# Fitting an antibody to an ASCH domain

This site on an ASCH domain-containing protein from Acidimicrobiales mixes nonpolar side chains, charges and exposed backbone. A binder must cover the greasy surface while replacing the water it strips from polar groups. All structures and binding effects here are computed, not measured, and may be mistaken.

Target: MTIDAVRDQTKTVTRRKVGSWESLKPGDRLTLIEKGMGLPKGAKQVVICEVEVVDVRVEPLSRITEAECAAEGFPQYTPFEFAAFWMAGHGYALPADERAVNRVLCRRIEWRYLDGEPS

Starting antibody Fv: VH: QVQLLESGGKLVKPGGSLRLSCAASGFFIRMYDMIWIRQAPGKGLEWISYIQAKDGYTIYADSLMGRFTISRDNAKNSLYLQMNSLRTEDTAVYYCARDDFILLILPGDSDVKNHWGQGTLVTVSS VL: DIVMTQSPLSLPVTPGEPASISCRSSQSVVDDNGVNLLEWYLQKPGQSPQLLIYLVSFRASGVPDRFSGSGSGTDFTLKISRVEAEDAGVYYCMQDVQAPFTFGGGTKVEIK

This is the structural model for those sequences.
Amino acid sequence: MTIDAVRDQTKTVTRRKVGSWESLKPGDRLTLIEKGMGLPKGAKQVVICEVEVVDVRVEPLSRITEAECAAEGFPQYTPFEFAAFWMAGHGYALPADERAVNRVLCRRIEWRYLDGEPS
Amino acid sequence: QVQLLESGGKLVKPGGSLRLSCAASGFFIRMYDMIWIRQAPGKGLEWISYIQAKDGYTIYADSLMGRFTISRDNAKNSLYLQMNSLRTEDTAVYYCARDDFILLILPGDSDVKNHWGQGTLVTVSS
Amino acid sequence: DIVMTQSPLSLPVTPGEPASISCRSSQSVVDDNGVNLLEWYLQKPGQSPQLLIYLVSFRASGVPDRFSGSGSGTDFTLKISRVEAEDAGVYYCMQDVQAPFTFGGGTKVEIK
Repeated sequence: MTIDAVRDQTKTVTRRKVGSWESLKPGDRLTLIEKGMGLPKGAKQVVICEVEVVDVRVEPLSRITEAECAAEGFPQYTPFEFAAFWMAGHGYALPADERAVNRVLCRRIEWRYLDGEPS
Repeated sequence: QVQLLESGGKLVKPGGSLRLSCAASGFFIRMYDMIWIRQAPGKGLEWISYIQAKDGYTIYADSLMGRFTISRDNAKNSLYLQMNSLRTEDTAVYYCARDDFILLILPGDSDVKNHWGQGTLVTVSS
Repeated sequence: DIVMTQSPLSLPVTPGEPASISCRSSQSVVDDNGVNLLEWYLQKPGQSPQLLIYLVSFRASGVPDRFSGSGSGTDFTLKISRVEAEDAGVYYCMQDVQAPFTFGGGTKVEIK
């Protein structure tokens, strides 16, 4: 789903449930593994890359903007569409409107890509 | 919450056609990659088709020989499998599944799972 | 097609004892990046299959840590450190390195 955005390094943020990743901080190094299925025969099904965390914060899910939808790897989504997608993937009911989204907190993690940089 | 419910399985004669439906609730089907998998009675699992959320790109197991078509209807929040030229070896329980896995971040990430429907039985017999 | 062969086909286990399931592929399941594309699924009696392990050794969400996966290339193992009654069912390995994506024949774990 976001594999192309990881491959071309346009995905620079992810959002997780509050309570996970509590010890993560700027400067930490992470390995991203994106696995796709249903790609054309011969296409790579996995992308692996190294990143360095540049920002970690808790914020309302509704703070996502159109530009951040692109940075999440969903340039085709509106902020509400992304929020609905995120909520469905994290055990929430689909939001009836933007007020339901305002009540949801997430941990926003931002990174930069490390193209072969030594750890 | 997230539910997938297949329907449309029934007894069909060889050479016939049948359309299976998979109704989704708790999420918008247009936003997820979706899969059809089948299981012949007393046999193992067989992946049969896949549809991508982003582009609607489809892929099929070669064994289907072009006889099946996966599609979705976003307005009805439903996935479909159109099955043509049915054969006795197509007898199986047919499952739809949602592919949740997008991105794994190490160390410590274990949030990957998928959701399967309960299945619908297709019997192809004279 | 890549053929996935599981052993044993049937595995009766006393509760609290370990279990080990083997999966062998007819071709390497390693992609061009050196990643092994192998998954394990569990189908409990009367239920649909569920993802248990992906990328050889990573547990899916909600899967207890008594389940572990290992292996590389063509040889893979699923271990259950102490089998519980709820672990009964048929276990399948699957490769998704190349279409058609294929499953093993299954290993039925039975609780004695």

Antibody residues carry HC (heavy chain) or LC (light chain) and are numbered sequentially along each chain. Residues without a prefix belong to the target.

## The light-chain loops and CDR-H3

What happens when LC L37Y and LC V97W put aromatic rings in CDR-L1 and CDR-L3? The variant scores above the starting design and becomes the current lead. LC Leu37 touches Gln45 and Val46, whereas the tyrosine spans Ile33, Lys35 and Gln45. The tryptophan replaces a valine with no lasting contact, lying against Lys44 and Gln45 and hydrogen-bonding to Gln45 backbone to backbone. Either ring could explain the gain.

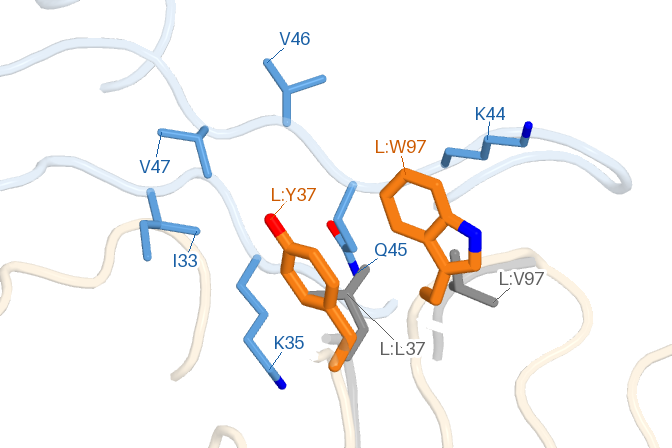
LC L37Y and LC V97W near Ile33, Lys35, Lys44 and Gln45, with old side chains overlaid in gray, new ones in orange and target residues in blue. Throughout, dashed lines are the polar contacts of just the one model drawn; only those that persist from model to model count as bonds in the text.

How do HC L104M and HC S110Y fare in CDR-H3? They score about level with the current lead, which stays. Methionine keeps leucine's backbone bond to Ile33 and its contact with Lys35. The serine only grazes Ser20, while tyrosine rests on Arg16, but HC Asp109 loses its salt bridge to that arginine, perhaps an even trade.

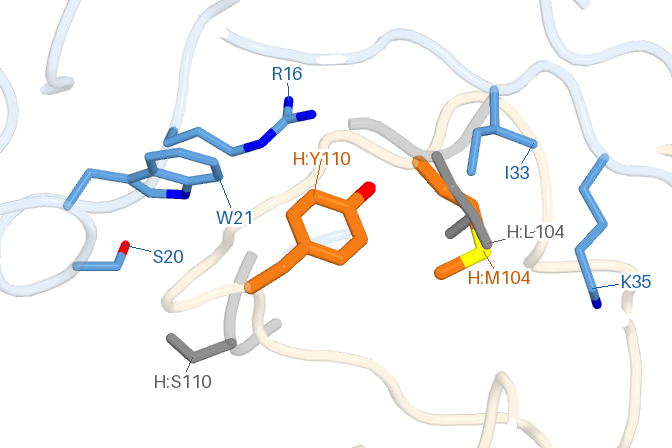
HC L104M and HC S110Y with Arg16, Ser20, Ile33 and Lys35.

## Around Met37 and Trp21

What follows from HC Y50K in CDR-H2 with HC P107S in CDR-H3? This variant is predicted to bind far worse. In the current lead, the tyrosine covers Met37 and Gly38, and the proline's backbone hydrogen-bonds to Trp21. No reliable pose emerges for the variant, so a penalty for placing charge beside Met37 is only a guess.

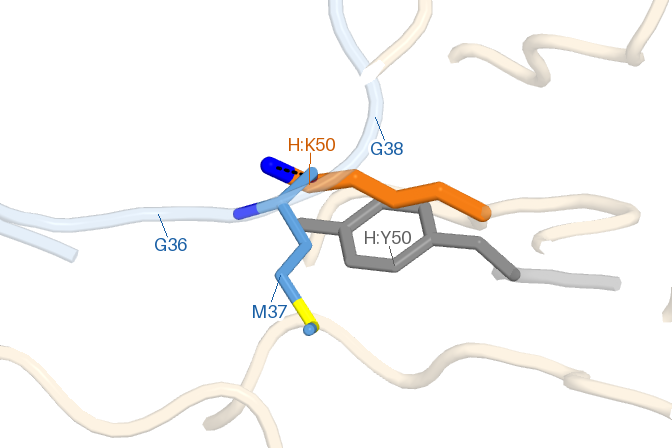
HC Y50K beside Gly36, Met37 and Gly38.

What do HC D99T and LC A99Y do in the two CDR3 loops? They are predicted to destabilize the complex. Threonine still touches Met37 but lacks aspartate's hydrogen bond to its backbone. Tyrosine bonds to the backbone of Gly38 and Leu39, giving up alanine's backbone bonds with Gly42 and Ala43. The new bonds may not repay those lost.

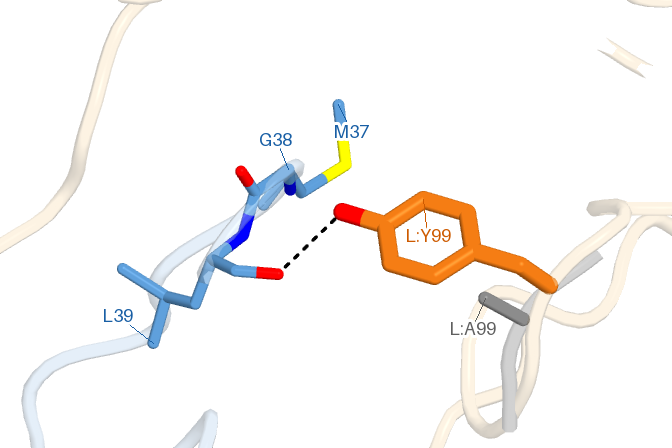
LC A99Y near Met37, Gly38 and Leu39, with the old binder laid onto the new pose.

And if HC D99G and HC D109L remove two charges from CDR-H3? The variant scores far below the current lead. Neither replacement can supply the carboxylate that HC Asp99 offers the Met37 backbone or HC Asp109 offers Arg16. Its pose is too uncertain to show which loss matters.

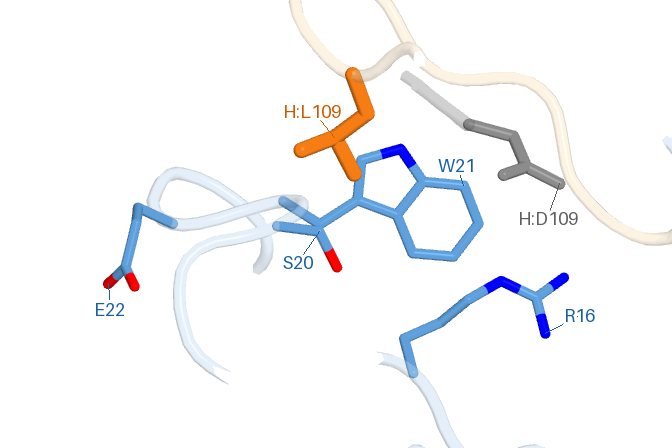
HC D109L near Arg16 and Trp21, with the variant laid onto the earlier pose.

## The Ile33 strand and the loop beyond it

What comes of HC L104I together with LC D31N in CDR-L1? The pair is predicted to bind more tightly and joins the current lead. Isoleucine keeps leucine's contacts with Ile33 and Lys35, and its branching may suit a strand-like backbone. LC Asp31 merely brushes Val47, while the neutral asparagine settles against Ile48. Nearby, LC Tyr37 gains a hydrogen bond to the Glu34 backbone. The two mutations' shares cannot be separated.

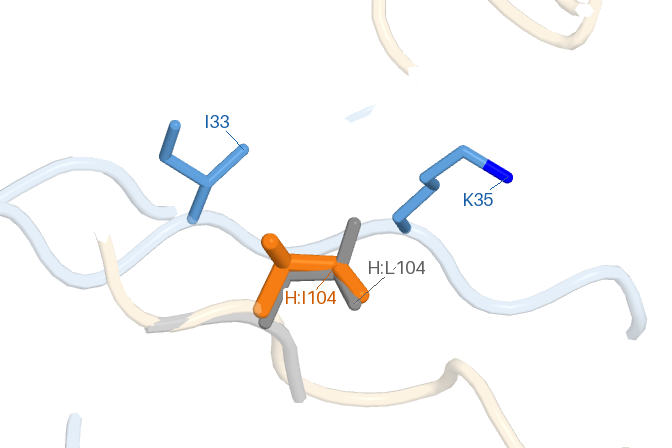
HC L104I alongside Ile33 and Lys35.

Where do HC I102Y in CDR-H3 and LC D96N in CDR-L3 leave the design? Predicted binding is essentially unchanged, and neither is kept. Tyrosine trades isoleucine's packing against Ile3 and Gly36 for Met1 and Thr2, retaining the backbone bond to Lys35. Asparagine forfeits aspartate's salt bridge with Lys35 but adds contact with Met37, so gains and losses may cancel.

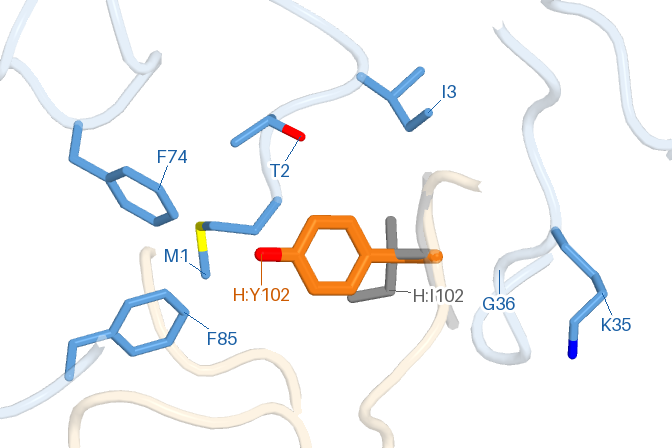
HC I102Y among Met1, Thr2, Ile3, Lys35 and Gly36.

How does the complex respond to HC P107R with LC A99I? The variant is far inferior by the score. In place of proline's backbone bond to Trp21, arginine lies against Trp21 and Leu24, hydrogen-bonds to Ser23 and pairs with Asp28. Isoleucine still touches Leu39 and Lys41 but, like tyrosine earlier, loses alanine's backbone bonds to Gly42 and Ala43. This suggests that bulk at LC position 99 disturbs the pairing.

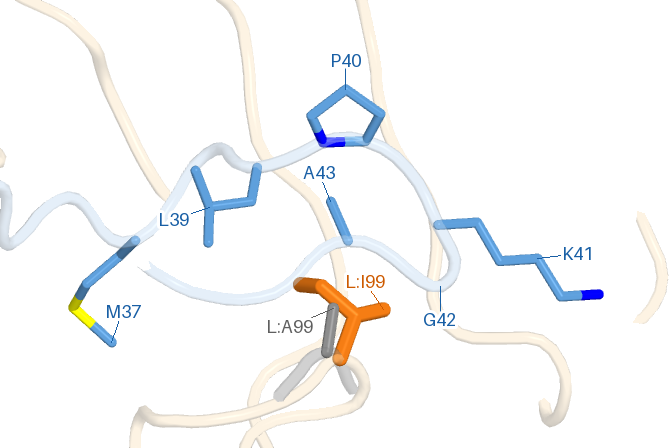
LC A99I near Leu39, Lys41, Gly42 and Ala43.

What about HC K113Q in CDR-H3 and LC Q98L in CDR-L3? Together they are predicted to stabilize the complex, and both enter the current lead. HC position 113 makes no lasting contact before or after, and leucine touches Gly42 and Lys44 just as glutamine does. Elsewhere, HC Gln1 reaches Ala93 and HC Pro107 loses its bond to Trp21. These contacts do not clearly explain the gain.

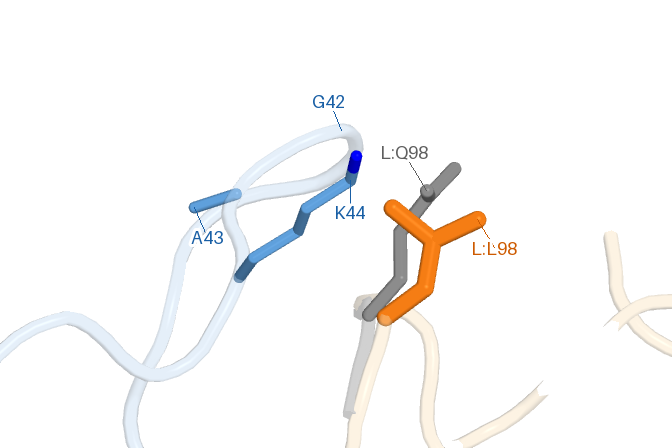
LC Q98L beside Gly42, Ala43 and Lys44.

## The Trp21 patch and the surroundings of Lys35

What is the effect of HC D109E with the reversion LC Y37L? The variant is predicted to bind far more weakly. Glutamate contacts Trp21 and bonds to its backbone, abandoning aspartate's salt bridge to Arg16. Leucine keeps only Gln45, losing tyrosine's packing against Ile33 and Lys35 and its hydrogen bond to Glu34.

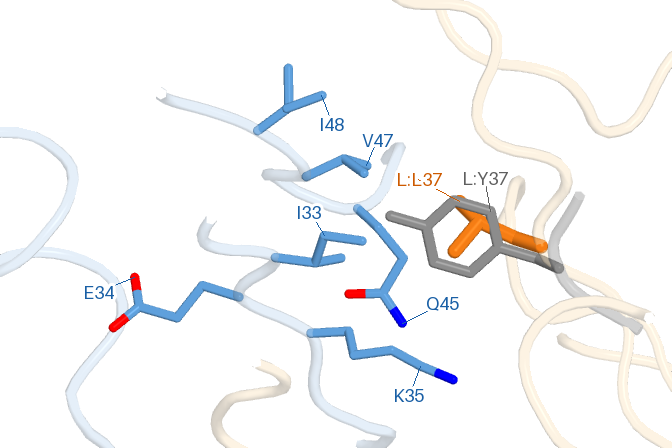
LC Y37L with Ile33, Glu34, Lys35 and Gln45.

How does LC Y37L fare when paired instead with HC I105V in CDR-H3? This variant also scores far below the current lead. Leucine sheds the same contacts, while the shorter valine keeps Trp21, Leu30 and Leu32 but no longer reaches Thr14 or Trp111. The shared reversion points to the tyrosine's importance, although it is never tested alone.

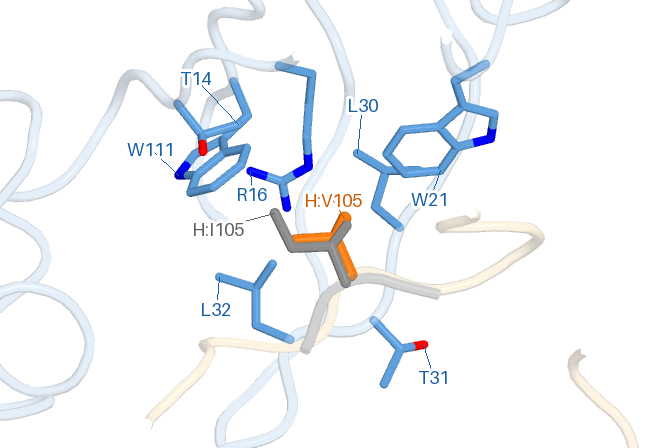
HC I105V among Thr14, Trp21, Leu30, Leu32 and Trp111.

What results from HC Y32K in CDR-H1 plus HC I102L? They are predicted to destabilize the complex greatly. The tyrosine rests on Phe85 and bonds to the backbone of Phe85 and Gly89, whereas lysine hardly reaches Phe85. Leucine preserves the backbone bond to Lys35 but loses isoleucine's contacts with Met1, Ile3 and Gly36. Either loss could be costly.

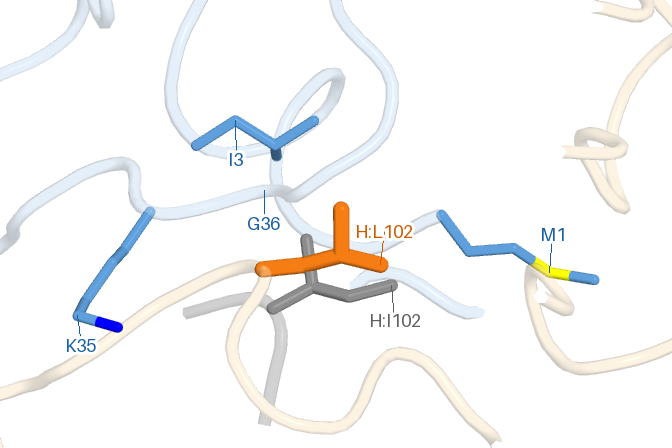
HC I102L near Met1, Ile3, Lys35 and Gly36.

What if HC Y50M accompanies LC F101Y in CDR-L3? Predicted binding is far worse. Methionine covers Met37 and Gly38 as HC Tyr50 does. LC Tyr101 keeps phenylalanine's contact with Met37, loses Leu39 and hydrogen-bonds to Gln45 and the Gly36 backbone. The contacts alone leave the drop unexplained, though burying a hydroxyl or removing the HC ring might contribute.

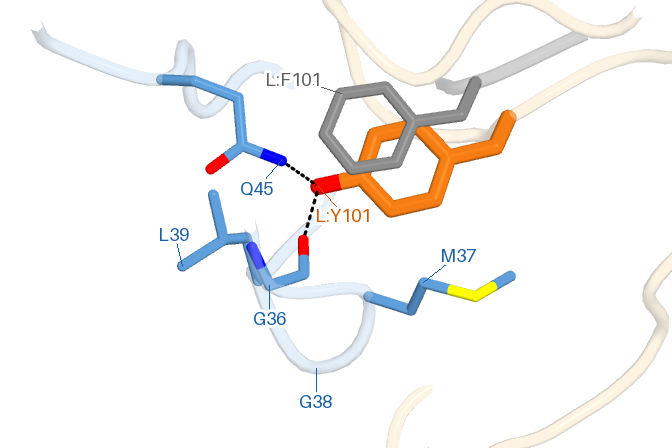
LC F101Y with Gly36, Met37, Leu39 and Gln45.

How do HC D33E in CDR-H1 and HC G108M in CDR-H3 compare with the current lead? They are inferior by the score. Neither acid at HC position 33 steadily touches the target. Glycine only skims Trp21, while methionine bonds to it through the backbone and nestles among Trp21, Leu24, Leu30 and Ile109. Losing glycine's flexibility may outweigh this packing, or the glutamate may act indirectly.

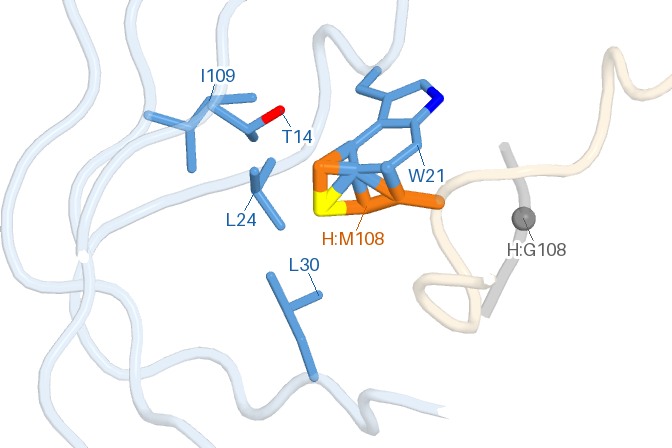
HC G108M among Trp21, Leu24, Leu30 and Ile109.

## The whole interface

The best design carries HC L104I and K113Q with LC D31N, L37Y, V97W and Q98L. It is predicted to bind far better than the start, with a confidently modelled interface.

Final Fv: VH: QVQLLESGGKLVKPGGSLRLSCAASGFFIRMYDMIWIRQAPGKGLEWISYIQAKDGYTIYADSLMGRFTISRDNAKNSLYLQMNSLRTEDTAVYYCARDDFILIILPGDSDVQNHWGQGTLVTVSS VL: DIVMTQSPLSLPVTPGEPASISCRSSQSVVNDNGVNYLEWYLQKPGQSPQLLIYLVSFRASGVPDRFSGSGSGTDFTLKISRVEAEDAGVYYCMQDWLAPFTFGGGTKVEIK

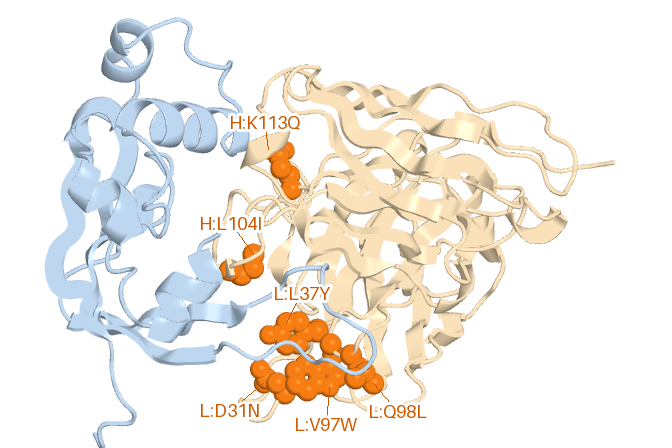
The final complex, with the target pale blue, the binder pale orange and the mutated side chains as orange spheres.

The predictions favor a hydrophobic CDR-H3 stretch, HC Ile102 to HC Leu106, whose backbone pairs with Thr31, Ile33 and Lys35 while HC Ile105 reaches into the Trp21 patch. They favor aromatics around it: LC Tyr37 over Ile33 and Lys35, LC Trp97 along Lys44 and Gln45, HC Tyr32 on Phe85, and HC Tyr50 and LC Phe101 around Met37. Acids serve the polar groups, with HC Asp99 at the Met37 backbone, HC Asp109 at Arg16, and LC Glu39 and LC Asp96 at Lys35, although not every salt bridge appears essential.

Because the mutations come in pairs, the cautions are tentative. The predictions argue against enlarging LC Ala99, shrinking LC Tyr37, replacing HC Asp99 or putting lysine in place of the HC interface tyrosines. They also favor preserving backbone hydrogen bonds together with the packing around them over simply adding contacts.